# A nanobody against the helical face of a Porphyromonas A/B barrel protein

The nanobody covered a mostly helical surface of a stress-response A/B barrel domain-containing protein from Porphyromonas, where exposed hydrophobic side chains lay among charged ones. The structures and binding outcomes described here all came from computation, with no experimental measurement behind them.

Target sequence: MIRHIVMFKLKEELSERDLTDIISRAKTELEALVPKIDVLRDLKVYTNVNPKEEYHFSLIADLDKFEDVEVYALHPDHMAIVTGLIKPNLAKRACVDIVV

Starting nanobody: QVKLEESGGGLVQAGRSLRLSCAASEHISSLHAMGWFRQAPGKERESVAVIIISRDSTSYADSVKGRFTISRDNAKKTLYLQMNSLKPEDTAVYYCAAVRKGAEYFDSWGQGTQVTVSS

Residues are numbered sequentially along each chain, without an antibody numbering scheme. At the outset, the binder's CDR2 lay along target residues E67 to P76, with H32 of CDR1 reaching the target's E70 and F106 of CDR3 resting on its M79. Each candidate was made from, and compared with, the best design so far, called the working design.

## 1. R55->H

R55->H in CDR2 left the predicted stability of the complex about unchanged. Arginine had formed a salt bridge with target D68 and packed against E67 and V71, but also sat near the positive K65. Histidine simply touched E67 and E70. Losing an attraction and a repulsion together may have evened out, and the working design kept arginine.

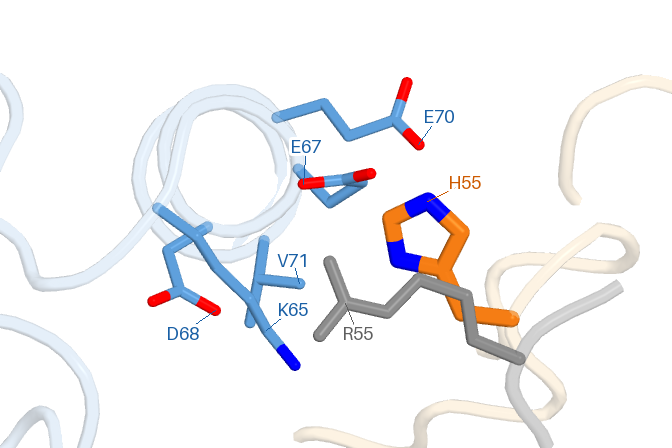
R55->H beside target K65, E67, D68, E70 and V71, with the old side chain gray, the new one orange and target residues blue. These views use one predicted model apiece and draw its polar contacts as dashes; some don't hold up in repeat predictions, and the text doesn't count them.

## 2. V50->Y

V50->Y, also in CDR2, was predicted to destabilize the complex severely. Valine had rested against target P76, whereas the tyrosine candidate could not be placed with confidence. An aromatic ring probably needed more room than this spot offered.

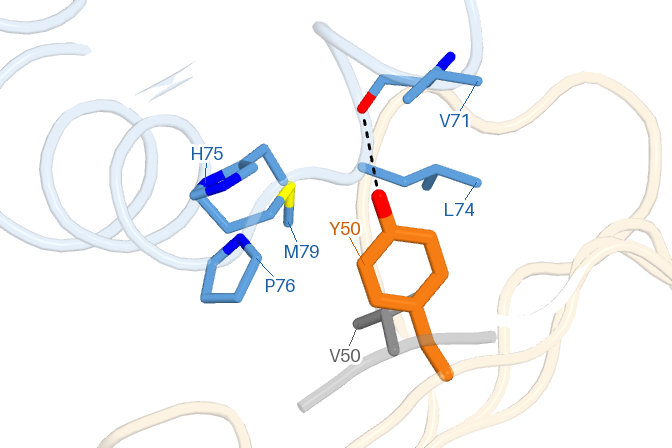
V50->Y with target L74, H75, P76 and M79.

## 3. S59->T

With S59->T in CDR2, the prediction was a much less stable complex. Serine and threonine both lay against target H75, so the contacts did not explain why one added methyl group cost so much. Serine stayed.

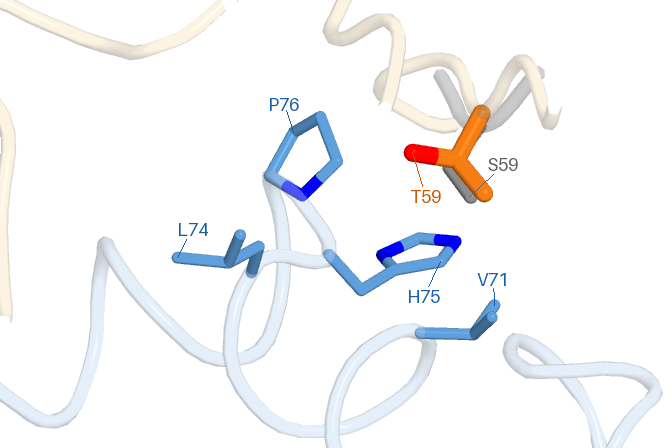
S59->T next to target L74, H75 and P76.

## 4. S57->D/S59->D

The CDR2 pair S57->D/S59->D was predicted to destabilize the complex greatly. S57 had grazed target V71 and S59 had packed against H75, but no reliable binding mode emerged with the aspartates. Two carboxylates may have been poorly tolerated on an already acidic face, though their effects could not be separated.

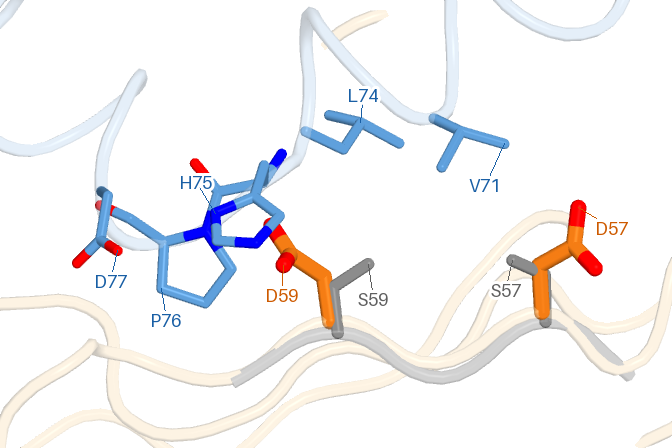
S57->D/S59->D laid onto the earlier design's pose, near target V71, H75 and D77.

## 5. S57->I

S57->I was predicted to stabilize the complex. Where serine had hardly reached target V71, isoleucine packed against it, presumably shielding more of that greasy side chain from water. This candidate became the working design.

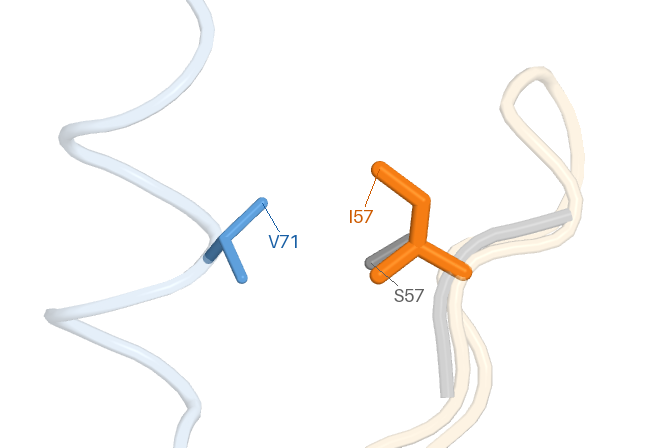
S57->I and target V71.

## 6. A33->L/R55->E

A large predicted destabilization followed A33->L/R55->E, and the model found no convincing pose. A33 in CDR1 had skimmed target L74, while R55 had paired with D68 and hydrogen-bonded to the backbone of E67. Glutamate would bring negative charge to that acidic cluster, and leucine might crowd L74. Either could have been responsible.

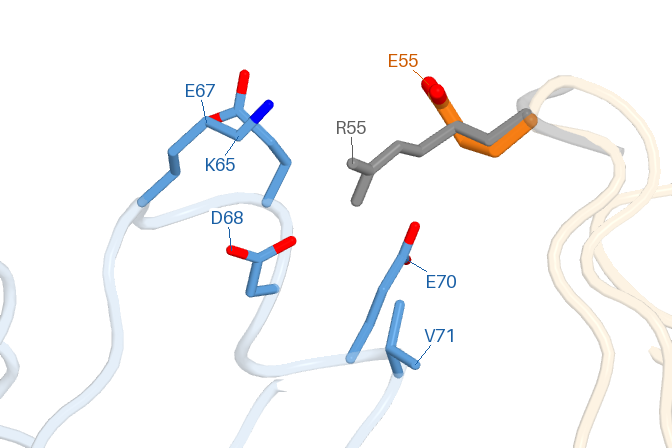
R55->E laid onto the earlier design's pose, among target K65, E67, D68 and E70.

## 7. H32->S

H32->S in CDR1 made little difference to predicted stability. Serine preserved the hydrogen bond to target E70, suggesting that the ring was dispensable when that bond survived. Binder F37 gained contact with target M79, while binder D62 stopped packing against K36. The mutation was not carried forward.

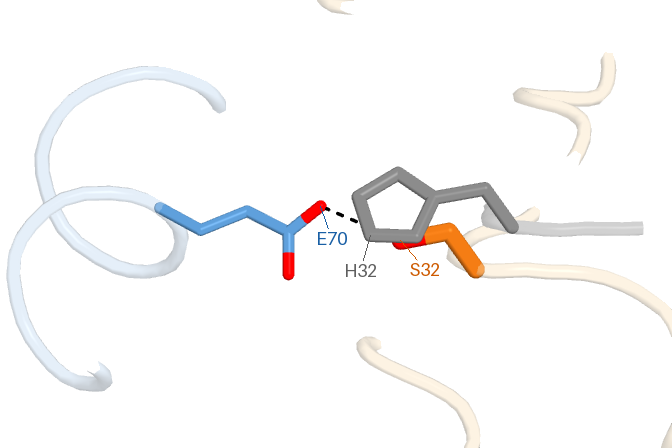
H32->S facing target E70.

## 8. I52->Y/F106->R

I52->Y/F106->R was predicted to destabilize the complex sharply. I52 in CDR2 had packed against target E70 and V71, and F106 against M79, but the candidate had no dependable pose. Extra bulk at one hydrophobic contact and a charge at the other were both plausible causes.

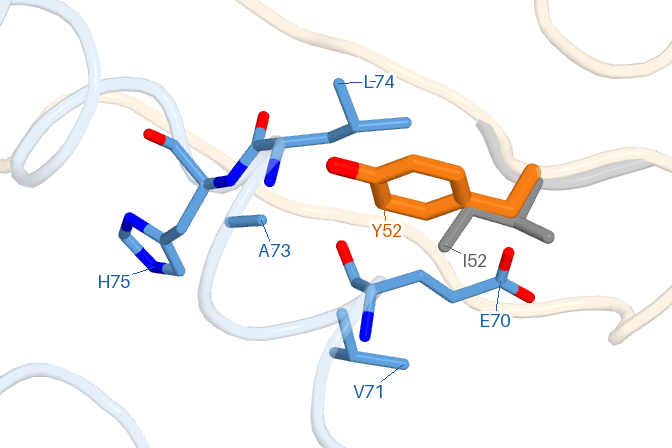
I52->Y laid onto the earlier design's pose, by target E70, V71 and L74.

## 9. A33->E

On its own, A33->E was predicted to leave the complex far less stable, and its placement became uncertain. Alanine had only brushed target L74. Since leucine at this position had also accompanied a lost pose, limited space seemed a reasonable inference, perhaps compounded here by a charge beside a hydrophobic residue.

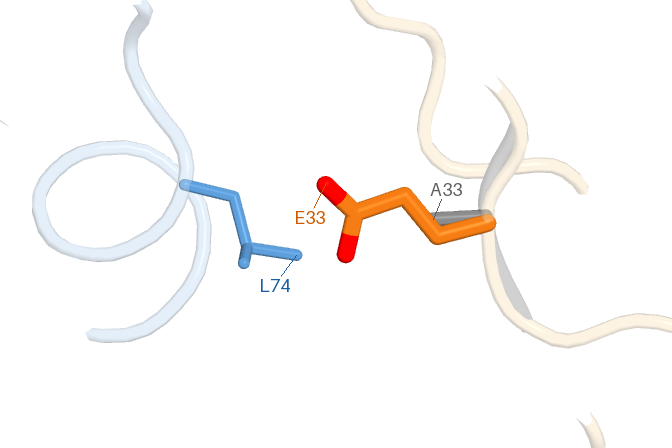
A33->E laid onto the earlier design's pose, with target L74.

## 10. I52->D

I52->D brought a steep fall in predicted stability. Isoleucine had covered target V71 and part of E70, while aspartate yielded no trustworthy arrangement. The mutation probably cost twice, removing nonpolar packing and setting a carboxylate next to that of E70.

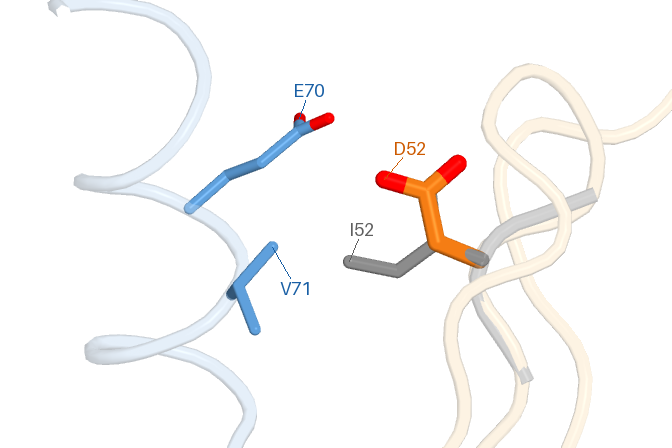
I52->D laid onto the earlier design's pose, against target E70 and V71.

## 11. H32->T/F106->L

Together, H32->T/F106->L were predicted to destabilize the complex heavily. Threonine lost the hydrogen bond and only grazed target E70, and leucine scarcely reached M79. Binder F37 picked up M79 and binder D62 formed a salt bridge with target K36, but these gains apparently could not offset two weakened contacts.

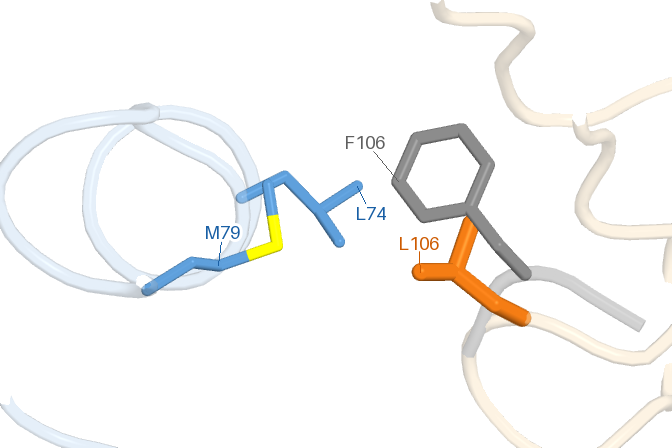
F106->L near target L74 and M79.

## 12. H32->W/S59->Y

For H32->W/S59->Y, the modelled complex was greatly destabilized and the nanobody shifted. Tryptophan traded the hydrogen bond to target E70 for packing on L74, while tyrosine spread from H75 onto P76.

Binder S54 now hydrogen-bonded to target E70, binder E104 paired with R93, and binder R55 moved its packing from E67 to V71. The binder's framework residues S47 and D62 lost their packing on P76 and K36, respectively. The two large rings seemed to have pushed the nanobody into a poorer fit.

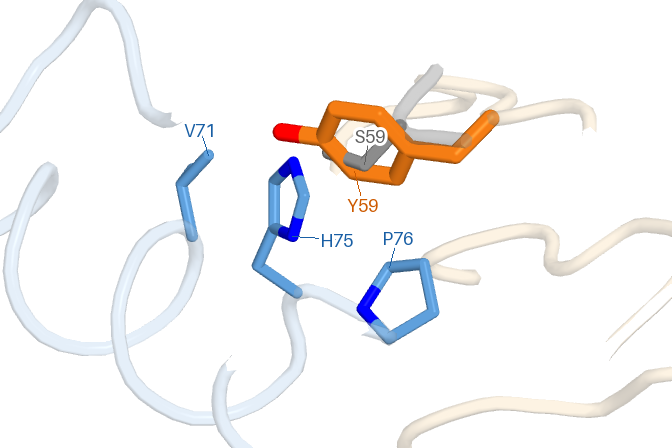
S59->Y with target V71, H75 and P76.

## 13. I52->N/S59->M

I52->N/S59->M was predicted to destabilize the complex by a wide margin. Asparagine hydrogen-bonded to target E70 but gave up isoleucine's packing on E70 and V71. Methionine reached V71 as well as H75, and binder D62 gained a salt bridge with K36. The lost packing may have outweighed these additions, although neither mutation was tested alone.

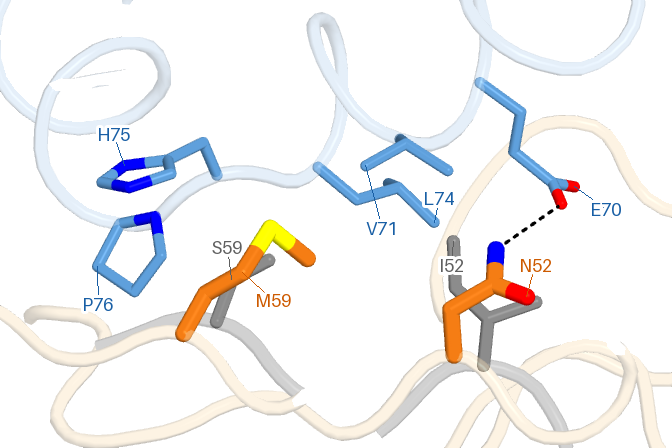
I52->N/S59->M along target E70, V71, L74 and H75.

## 14. V50->L/S59->E

The combination V50->L/S59->E was far less stable in the prediction and could not be positioned reliably. Valine and serine had fitted against the target's adjacent P76 and H75. Lengthening both side chains, and charging one, may have overfilled that stretch.

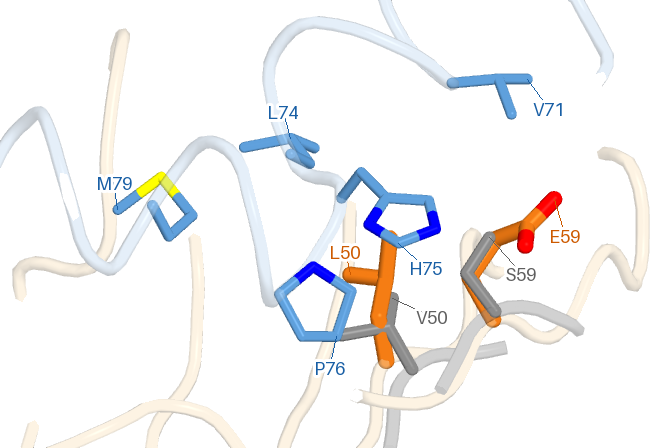
V50->L/S59->E beside target L74, H75 and P76.

## 15. V99->L/Y105->E

V99->L/Y105->E in CDR3 was predicted to stabilize the complex. Valine had made no consistent target contact, but the longer leucine reached L74. Tyrosine had only skimmed target K87, whereas glutamate formed a salt bridge with it. Binder R55 also gained a salt bridge to E70.

Each new side chain matched its partner's chemistry, though the credit could not be divided between them. Both joined I57 in the new working design.

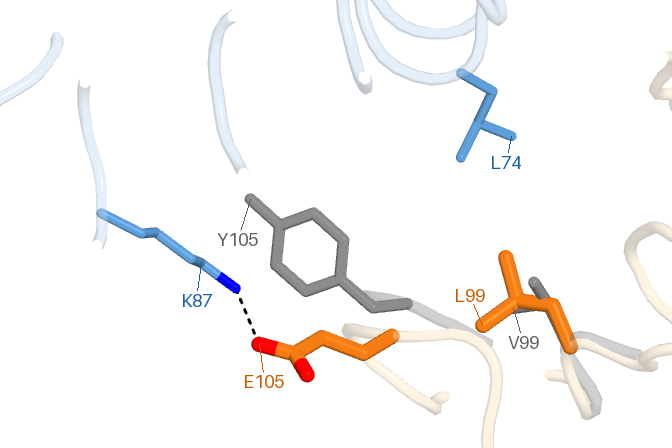
V99->L/Y105->E with target L74 and K87.

## 16. S59->T

Tried in this new background, S59->T left predicted stability essentially level. Threonine again packed against target H75, and binder R55 lost its bridge to E70. The contacts did not account for the contrast with candidate 3, but the penalty there evidently depended on context. The working design retained serine.

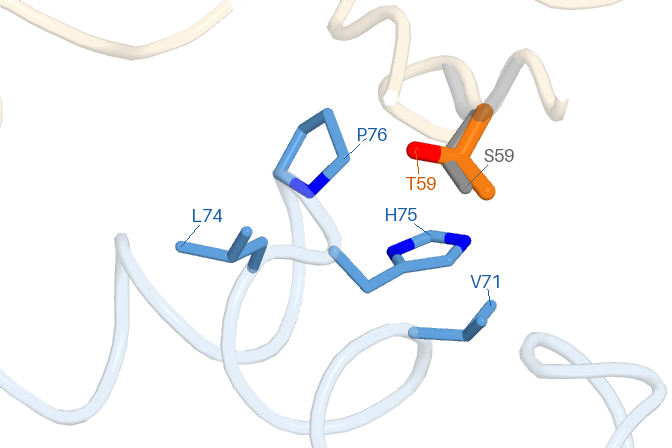
S59->T by target V71, H75 and P76.

## 17. I52->N/F106->Y

I52->N/F106->Y was predicted to destabilize the complex. Asparagine replaced packing against target E70, V71 and L74 with a hydrogen bond to E70, while tyrosine maintained contact with M79. Binder R55 lost its bridge to E70, although binder H32 gained packing there and binder F37 and S47 met M79. Lost hydrophobic coverage at position 52 was a likely contributor, but the pairing left this unproven.

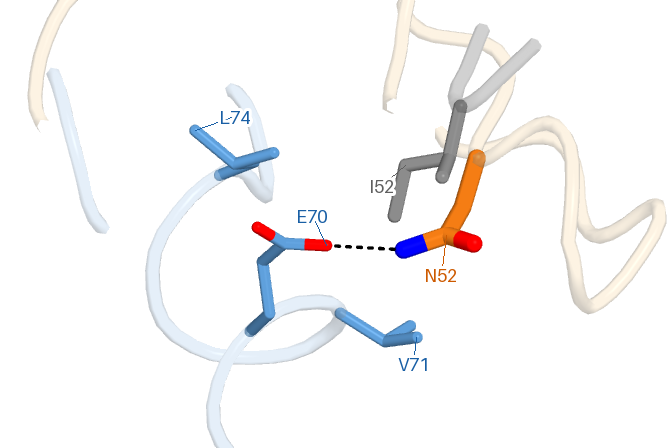
I52->N facing target E70, V71 and L74.

## 18. F106->D

F106->D lowered the predicted stability of the complex. Aspartate made no lasting target contact where phenylalanine had lain on M79. The binder also lost the contacts of L99 with L74, E105 with K87 and R55 with E70, gaining only H32 packing against E70. The ring therefore seemed to help seat CDR3 as a whole.

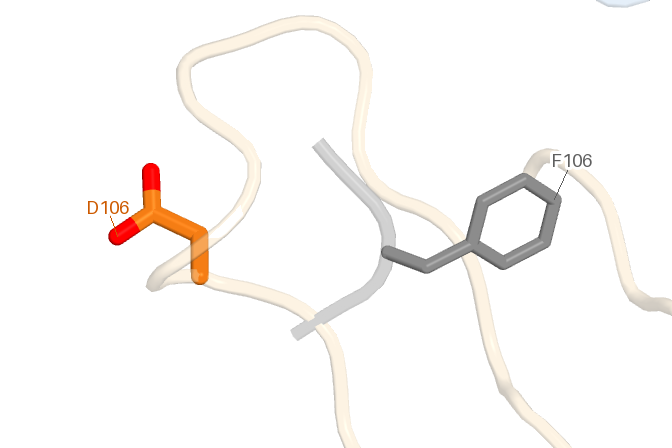
F106->D with the old binder laid onto the new pose and no target residue close enough to be drawn.

## 19. V50->L/R55->K

V50->L/R55->K gave a predicted destabilization of the complex. Leucine kept contact with target P76 and added L74. Lysine retained the E70 salt bridge and the hydrogen bond to the E67 backbone, and avoided K65, but lost the D68 bridge and packing on E67. Because histidine had earlier given up D68 without a clear penalty, that loss alone was an uncertain explanation, and leucine's bulk may have mattered.

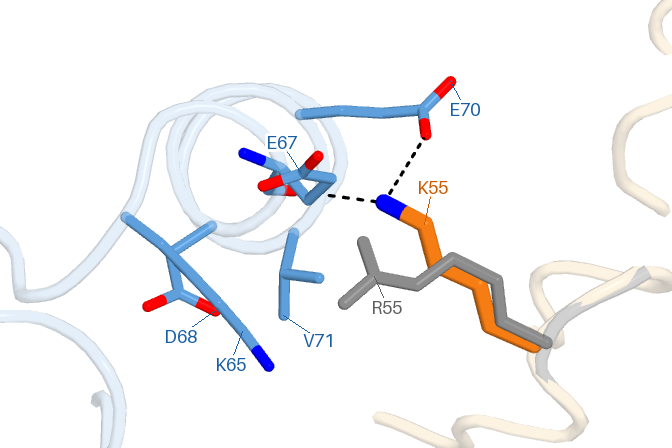
R55->K among target K65, E67, D68 and E70.

## The final design

The best design was candidate 15, carrying S57->I/V99->L/Y105->E. It was predicted to form a far more stable complex than the starting nanobody, with a confidently modelled interface.

Final nanobody: QVKLEESGGGLVQAGRSLRLSCAASEHISSLHAMGWFRQAPGKERESVAVIIISRDITSYADSVKGRFTISRDNAKKTLYLQMNSLKPEDTAVYYCAALRKGAEEFDSWGQGTQVTVSS

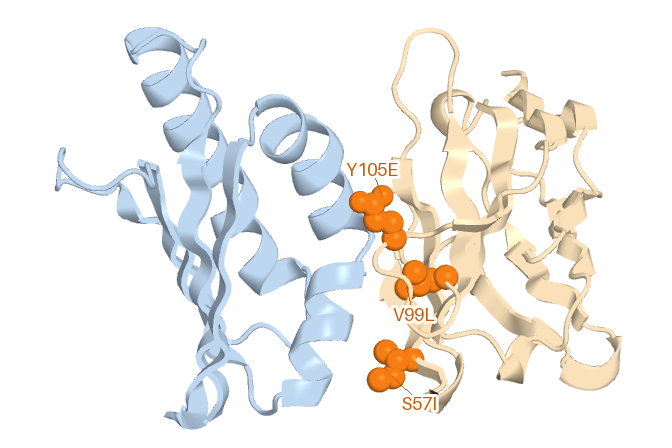
The whole final complex, with the target pale blue, the binder pale orange and side chains that differ from the start as orange spheres.

## What this target wants from a binder

The predictions favored aliphatic side chains over the target's V71 and L74, supplied by binder I52, I57 and L99, and an aromatic ring at binder position 106 against M79. Around those contacts, they favored complementary polar groups: E105 opposite target K87, a hydrogen-bonding residue at position 32 for E70, and R55 among E67, D68 and E70. Histidine at 55 and serine at 32 did about as well when tested.

Compact residues were preferred at binder positions 33, 50 and 59, facing target L74, P76 and H75, with threonine at 59 tolerated in only one background. The framework completed the modelled interface, with S47 against P76 and D62 against K36 and D77.

The clearest things to avoid, according to the predictions, were acidic residues at binder positions 33, 52 and 106 and a bulky ring at 50. Candidates with large or acidic residues at 59, or asparagine at 52, also fared poorly, though always alongside another mutation. The predicted gains came where a side chain that had fallen short was replaced by one that met a chemically suitable partner, leaving the established packing largely intact.